The starting design is a 70-residue minibinder that lies with two helices against a Mu transposase domain-containing protein from Holdemanella. The structures and binding outcomes described here are all predictions, with no experimental measurements behind them.

Target sequence: LYILSDFPFHIEYDHHYYSVPHIYYKQEVTLKASYFDIIICDSMNHLICTHKRAYKPYPKYITKEEHMPESHRYYYLENKMNAESYKSWAKSYGSNVYEFICKVIGTFRYEEQSYKSCNGILHMCKNNPKAFSDAAAKICLESHIYSYTDFKKMLTKLINEKKTNRSETLPEHKNIRGKSHYE

Starting binder: MNLSPEERAERMEELGFQRMYAGMFAENDIAEIRDKYDGDEQNPEMREEIRQVRERAARKVQLAHDRLFN

Predicted complex (target, then binder):
């Protein structure tokens, strides 16, 4: 049940750990410290990256997200986020999305049990117009349903209703476009 | 659930990375908490905050395990 102590993508200097792009893992690199900066270079003294030098006891890990392998970014972001992070992100989509996320978190015994649901909901908000997302959240709130599945159903319904109305209002233009599209 | 040896190895590696990242953020949080209390190791409020950070990290790892193997 112990967490691994080695961080393969970081270099320690003065009780702080600075990230290095993962492609340099197990390669020889040089760390140069000045008063303001940490400068990391390859074995040929070419610049790899820089960090602002840390003096406070926290954070111990100074990590640039782009240094992590792309396959790890989901795990990095998931572990970086907490309930307040998801609530703050939700605000950008509207007050109903914010309130809905708060309710979703509240349905779980432990907040971290909600994070997968919160991430799924907010990813859907990111990939759709804000107005549809906020309206779907409002309907869920009014119906007292607080799940990813319920939100997905509502958002999908609203999007499909908009497409149907748009399609019915532009039938002749759609036919002309369709012919040129299919060649 | 019947996992091939290769599938089990892949999921074990993924769990290892989940542990690594959960630990990284937990250590950052703990360092911030110790600084908040000026390193007063006998402070019961600080001890409780640190315990909660460790418990939350352990729950994150258990959730990852359940997703990968259950």
């Amino acid at each position: 049940l112990y967490i691994l102590s080695d961080f393969p993508f970081h270099i320690e200097y003065d009780h702080h750990y600075y990230s290095v792009p993962h492609i340099y893992y197990k390669q020889e690199v040089t760390l140069k410290a000045s008063y303001f900066d940490i400068i990391i270079c390859d074995s040929m003294n070419h610049l790899i990256c820089t960090h602002k030098r840390a003096y406070k006891p926290y954070p111990k890990y100074i990590t640039k997200e782009e240094h992590m392998p792309e396959s790890h970014r989901y795990y990095y972001l998931e572990n970086k986020m907490n309930a307040e992070s998801y609530k703050s992100w939700a605000k950008s989509y509207g007050s109903n999305v914010y309130e809905f996320i708060c309710k979703v978190i509240g349905t779980f015994r432990y907040e971290e049990q909600s994070y997968k649901s919160c991430n799924g909901i907010l990813h859907m908000c990111k990939n759709n117009p804000k107005a549809f997302s906020d309206a779907a959240a409002k309907i869920c709130l009014e119906s007292h349903i607080y799940s990813y599945t319920d939100f997905k159903k509502m958002l999908t319904k609203l999007i499909n209703e908009k497409k149907t109305n748009r399609s019915e209002t532009l039938p002749e233009h759609k036919n002309i476009r369709g012919k040129s599209h299919y060649e | 659930m019947n996992l091939s040896p290769e599938e089990r190895a892949e999921r074990m590696e993924e769990l290892g990375f989940q542990r690594m990242y959960a630990g990284m953020f937990a250590e950052n949080d703990i360092a911030e908490i110790r600084d908040k209390y000026d390193g007063d190791e006998q402070n019961p409020e600080m001890r409780e905050e640190i315990r909660q950070v460790r418990e939350r990290a352990a729950r994150k790892v258990q959730l990852a395990h359940d997703r990968l193997f259950n």

Helix 1 supplies most of the contact. Its F17, Y21 and F25 rest on a helical stretch of the target from H72 to K80, while N28 through D35 follow the target's P57–Y61 loop. Helix 2 brings R59, K60 and L63 up against the region around target E112. Each round makes one swap in the baseline, the best design so far.

The first round is N28W, in helix 1. The asparagine sits against target P59 and Y61 and hydrogen-bonds to the backbone of target K60 and Y61. With this swap, binding is expected to decrease relative to the baseline. The variant has no reliable pose, but tryptophan probably cannot reproduce the small amide's backbone bonds.

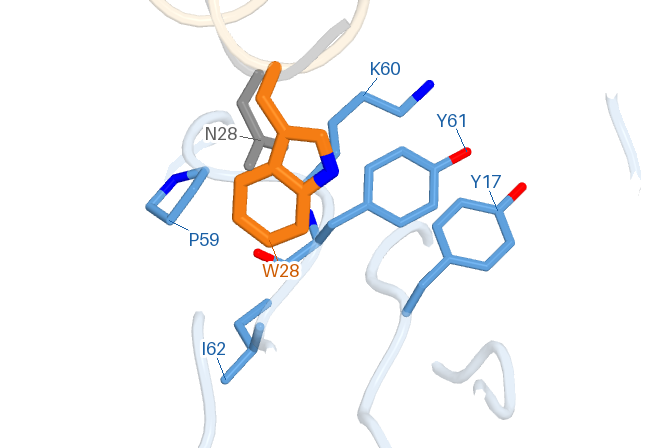
N28W overlaid on the earlier pose near target P59, K60 and Y61, with the old side chain gray, the new one orange and target residues blue. The close-ups each come from a single predicted structure, whose polar contacts are dashed; the text goes by what most predictions agree on, which may be fewer bonds.

Next comes D35Y, farther along helix 1, where the aspartate touches target P57 and Y58. This variant is predicted to bind much more strongly than the baseline, and the swap is kept. Tyrosine meets the same two residues, although binder E14 stops packing against target Y75. A proline and a tyrosine likely make better neighbors for an aromatic ring than for a carboxylate, which prefers water.

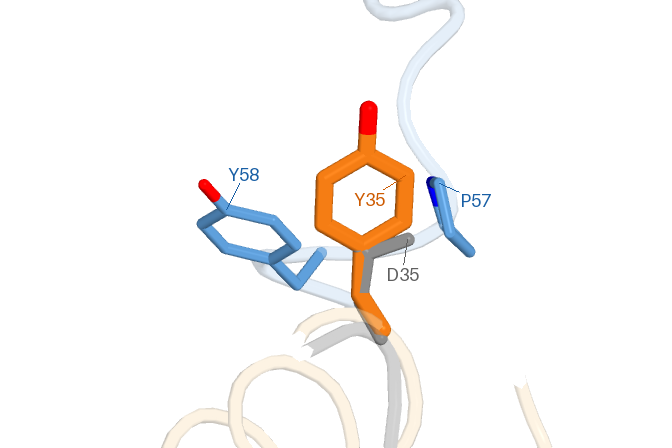
D35Y beside target P57 and Y58.

F17D replaces a helix 1 phenylalanine that leans on target H72. The model suggests that this leaves affinity far lower than before. No dependable pose emerges, so the cause is a guess: a short, charged side chain may be unable to replace the ring's packing.

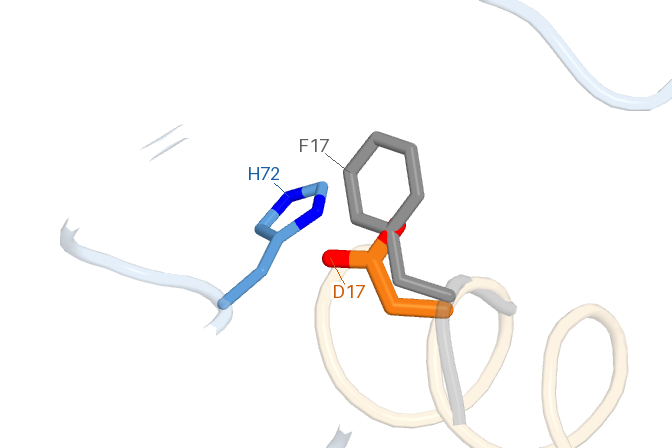
F17D overlaid on the earlier pose, next to target H72.

N28F returns to the asparagine that bonds to the target loop's backbone at K60 and Y61. The complex is predicted to hold together far less tightly than the baseline. Again the binder cannot be placed with confidence. Phenylalanine adds bulk and has no side-chain hydrogen-bonding group, so both aromatic swaps point to a site that favors something compact and polar.

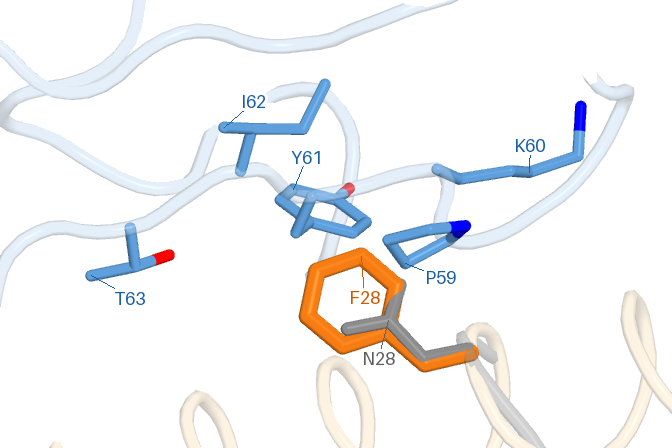
N28F overlaid on the earlier pose, along target P59 through T63.

On helix 2, L63N changes a leucine that contacts target E112 and Q113. The variant's modelled grip is about as tight as before, and the baseline keeps leucine. Asparagine only grazes those two residues, which suggests that the leucine's packing contributes little.

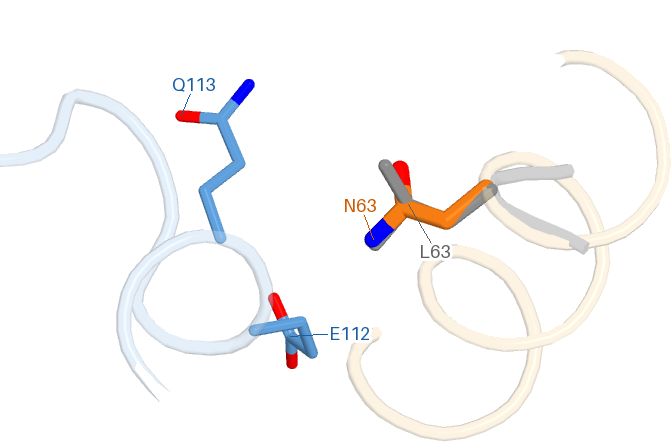
L63N with target E112 and Q113.

A22F enlarges a helix 1 alanine that just brushes target N79. With it in place, the binder is predicted to bind worse. The new ring does pack against N79, but binder Y21 loses contact with target Y76 and N79, and binder M24 trades target F7 for H10. The added bulk seems to disturb more packing than it supplies.

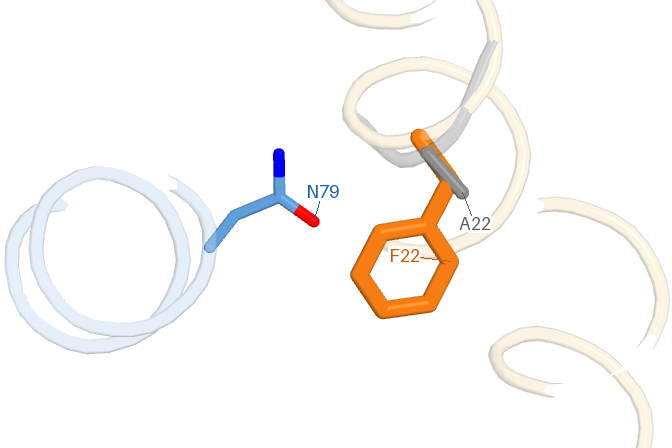
A22F next to target N79.

In R59W, the outgoing helix 2 arginine rests on target Y110 and forms a salt bridge with target E112. Once the swap is made, binding is expected to fall below the baseline. Tryptophan touches target Q113 instead, and binder L63 loses its contacts. Binder R56 picks up a salt bridge to E112, apparently without making up the difference.

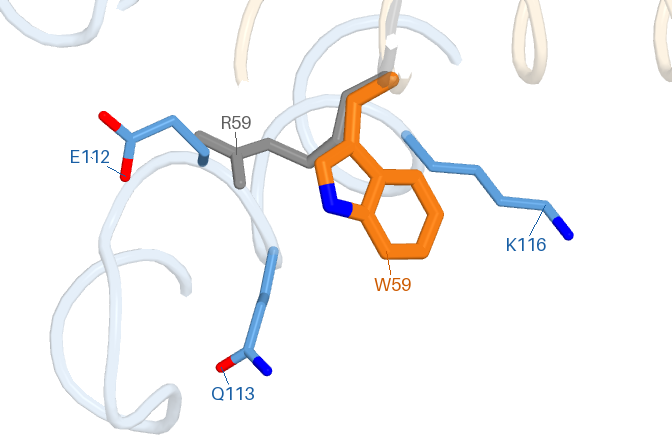
R59W near target E112, Q113 and K116, with the old binder overlaid on the new pose.

F17N puts a neutral amide in place of the ring that meets target H72. The variant is predicted to show much weaker binding than the baseline. There is no trustworthy pose to inspect, but the result suggests that aspartate's charge was not the whole problem at this position.

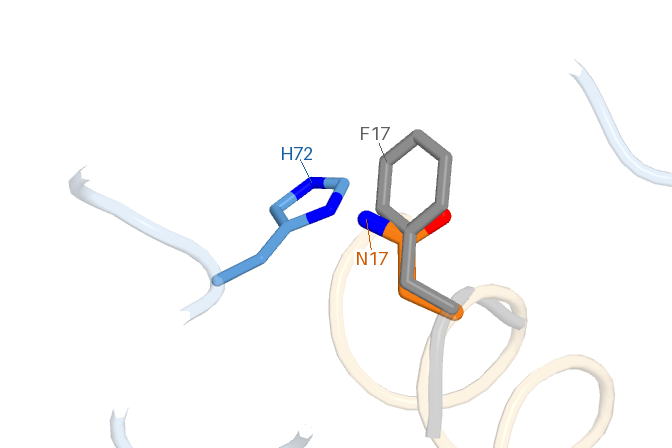
F17N overlaid on the earlier pose, beside target H72.

F17S tries serine at the same contact with target H72. The model puts affinity far lower than before. The binder adopts a different pose, in which the serine touches target Y61 and hydrogen-bonds to target K80. The phenylalanine may therefore help set the position of the whole helix.

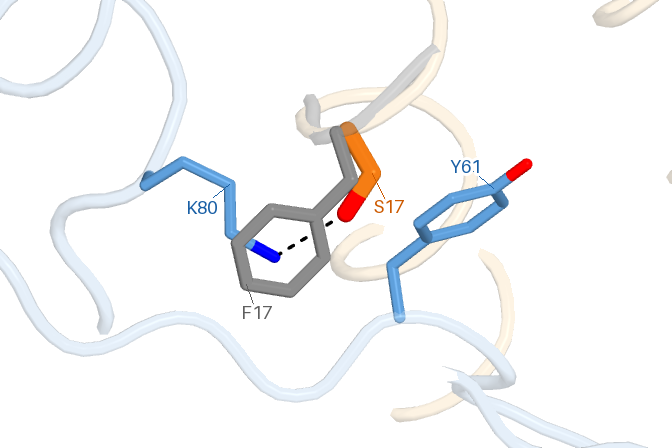
F17S with target Y61 and K80, the old binder overlaid on the new pose.

A64G removes the methyl group from a helix 2 alanine that has no consistent target contact. The complex is computed to be tighter than the baseline, so the swap joins D35Y. Glycine makes no steady contact either, but binder E14 regains its packing on target Y75 and binder F17 reaches target S71, while binder K60 leaves target Y115. The helices may settle a little differently, though the contacts offer no direct explanation.

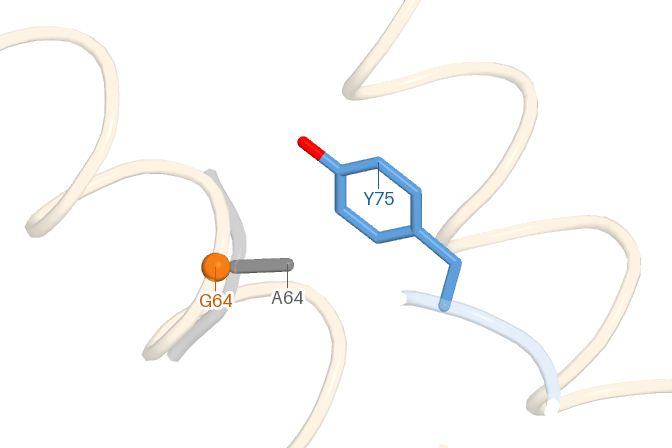
A64G shown with target Y75.

L63F revisits the leucine lying against target E112 and Q113. The predicted grip is neither appreciably tighter nor looser, so leucine stays. Phenylalanine keeps both contacts and adds target Y110. With asparagine also roughly neutral, this position looks tolerant.

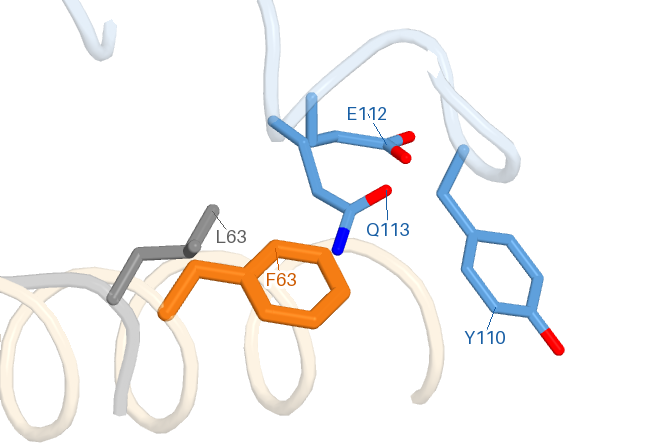
L63F among target Y110, E112 and Q113.

K60R changes the helix 2 lysine that hydrogen-bonds to the backbone of target N79 and touches target E112. With arginine in place, the binder is expected to bind better, and this becomes the baseline. R60 bonds to the backbone of target E78 and M81 and packs against target N79, E112 and Y115. Its broad guanidinium group can serve several carbonyls at once, which probably outweighs the lost salt bridge between binder R67 and target E78.

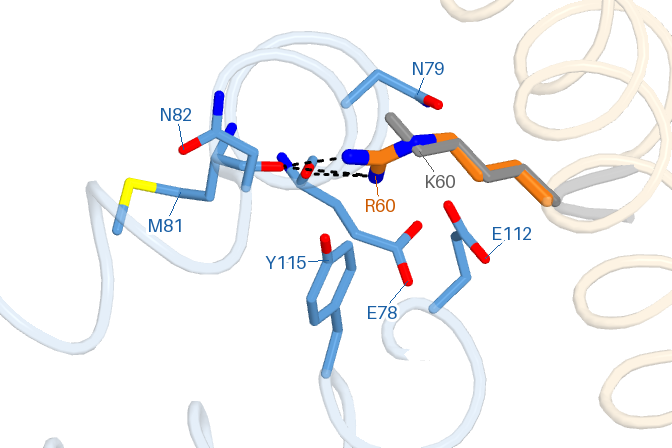
K60R with target E78, N79, M81, E112 and Y115.

F17W exchanges one aromatic for another, at a phenylalanine that now touches target S71, H72 and Y75. Binding is expected to decrease relative to the baseline. Tryptophan keeps H72 and hydrogen-bonds to it, but trades S71 and Y75 for target P8 and F9. The penalty is milder than for the small polar residues, suggesting that a ring matters and that phenylalanine's is the better fit.

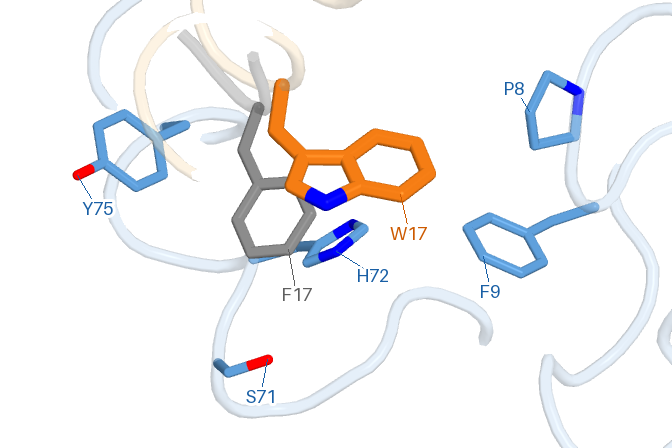
F17W amid target P8, F9, S71, H72 and Y75.

F25E alters the helix 1 ring that lies across target Y76, N79 and K80. This variant is predicted to bind far more weakly than the baseline. Glutamate gains a hydrogen bond to Y76 and a salt bridge with K80, but it loses N79, and binder F17 and Y21 both come away from target Y75. The polar bonds likely cannot repay the lost packing and the cost of stripping water from a charge.

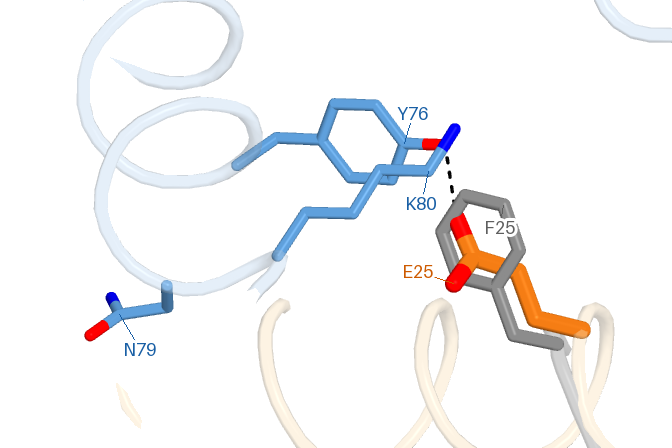
F25E with target Y76, N79 and K80.

Y21V replaces a helix 1 tyrosine that touches target M68, H72, Y75, Y76 and N79 and hydrogen-bonds to H72. The modelled grip is much looser than before. Valine retains only Y76 and N79, and binder E14 loses its hold on target Y75. Valine is probably too short to span this surface, and it has no hydroxyl to offer H72.

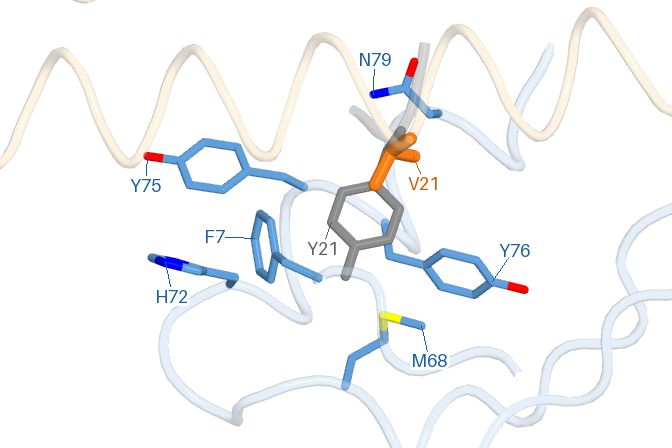
Y21V surrounded by target M68, H72, Y75, Y76 and N79.

The best design carries D35Y, A64G and K60R. It is predicted to bind far better than the start, with a confidently modelled interface.

Final binder: MNLSPEERAERMEELGFQRMYAGMFAENDIAEIRYKYDGDEQNPEMREEIRQVRERAARRVQLGHDRLFN

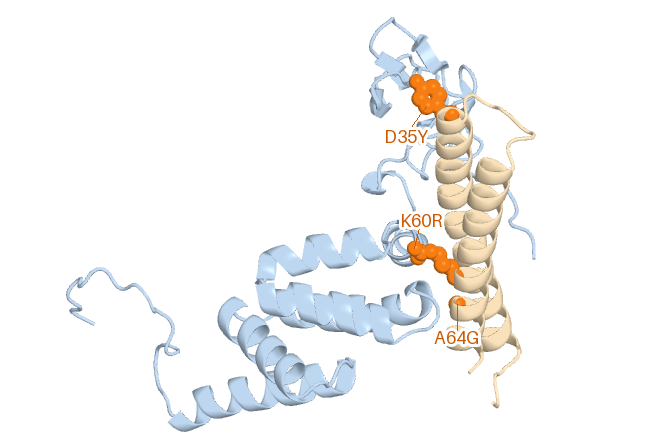
The final complex, with the target pale blue, the binder pale orange and the changes D35Y, A64G and K60R marked as orange spheres.

For this target, the predictions favor an aromatic core on binder helix 1, with F17, Y21 and F25 covering the target's H72–K80 stretch. Along the target loop, they favor a compact asparagine at binder position 28 to bond with the backbone, and tyrosine at 35 against target P57 and Y58. On helix 2, they prefer arginine at 59 to pair with target E112, arginine at 60 to reach the target backbone, and glycine over alanine at 64, while 63 accepts quite different side chains. They argue against small or charged replacements for the core rings, and against extra bulk at binder positions 17, 22, 28 and 59, even when the larger residue makes new contacts.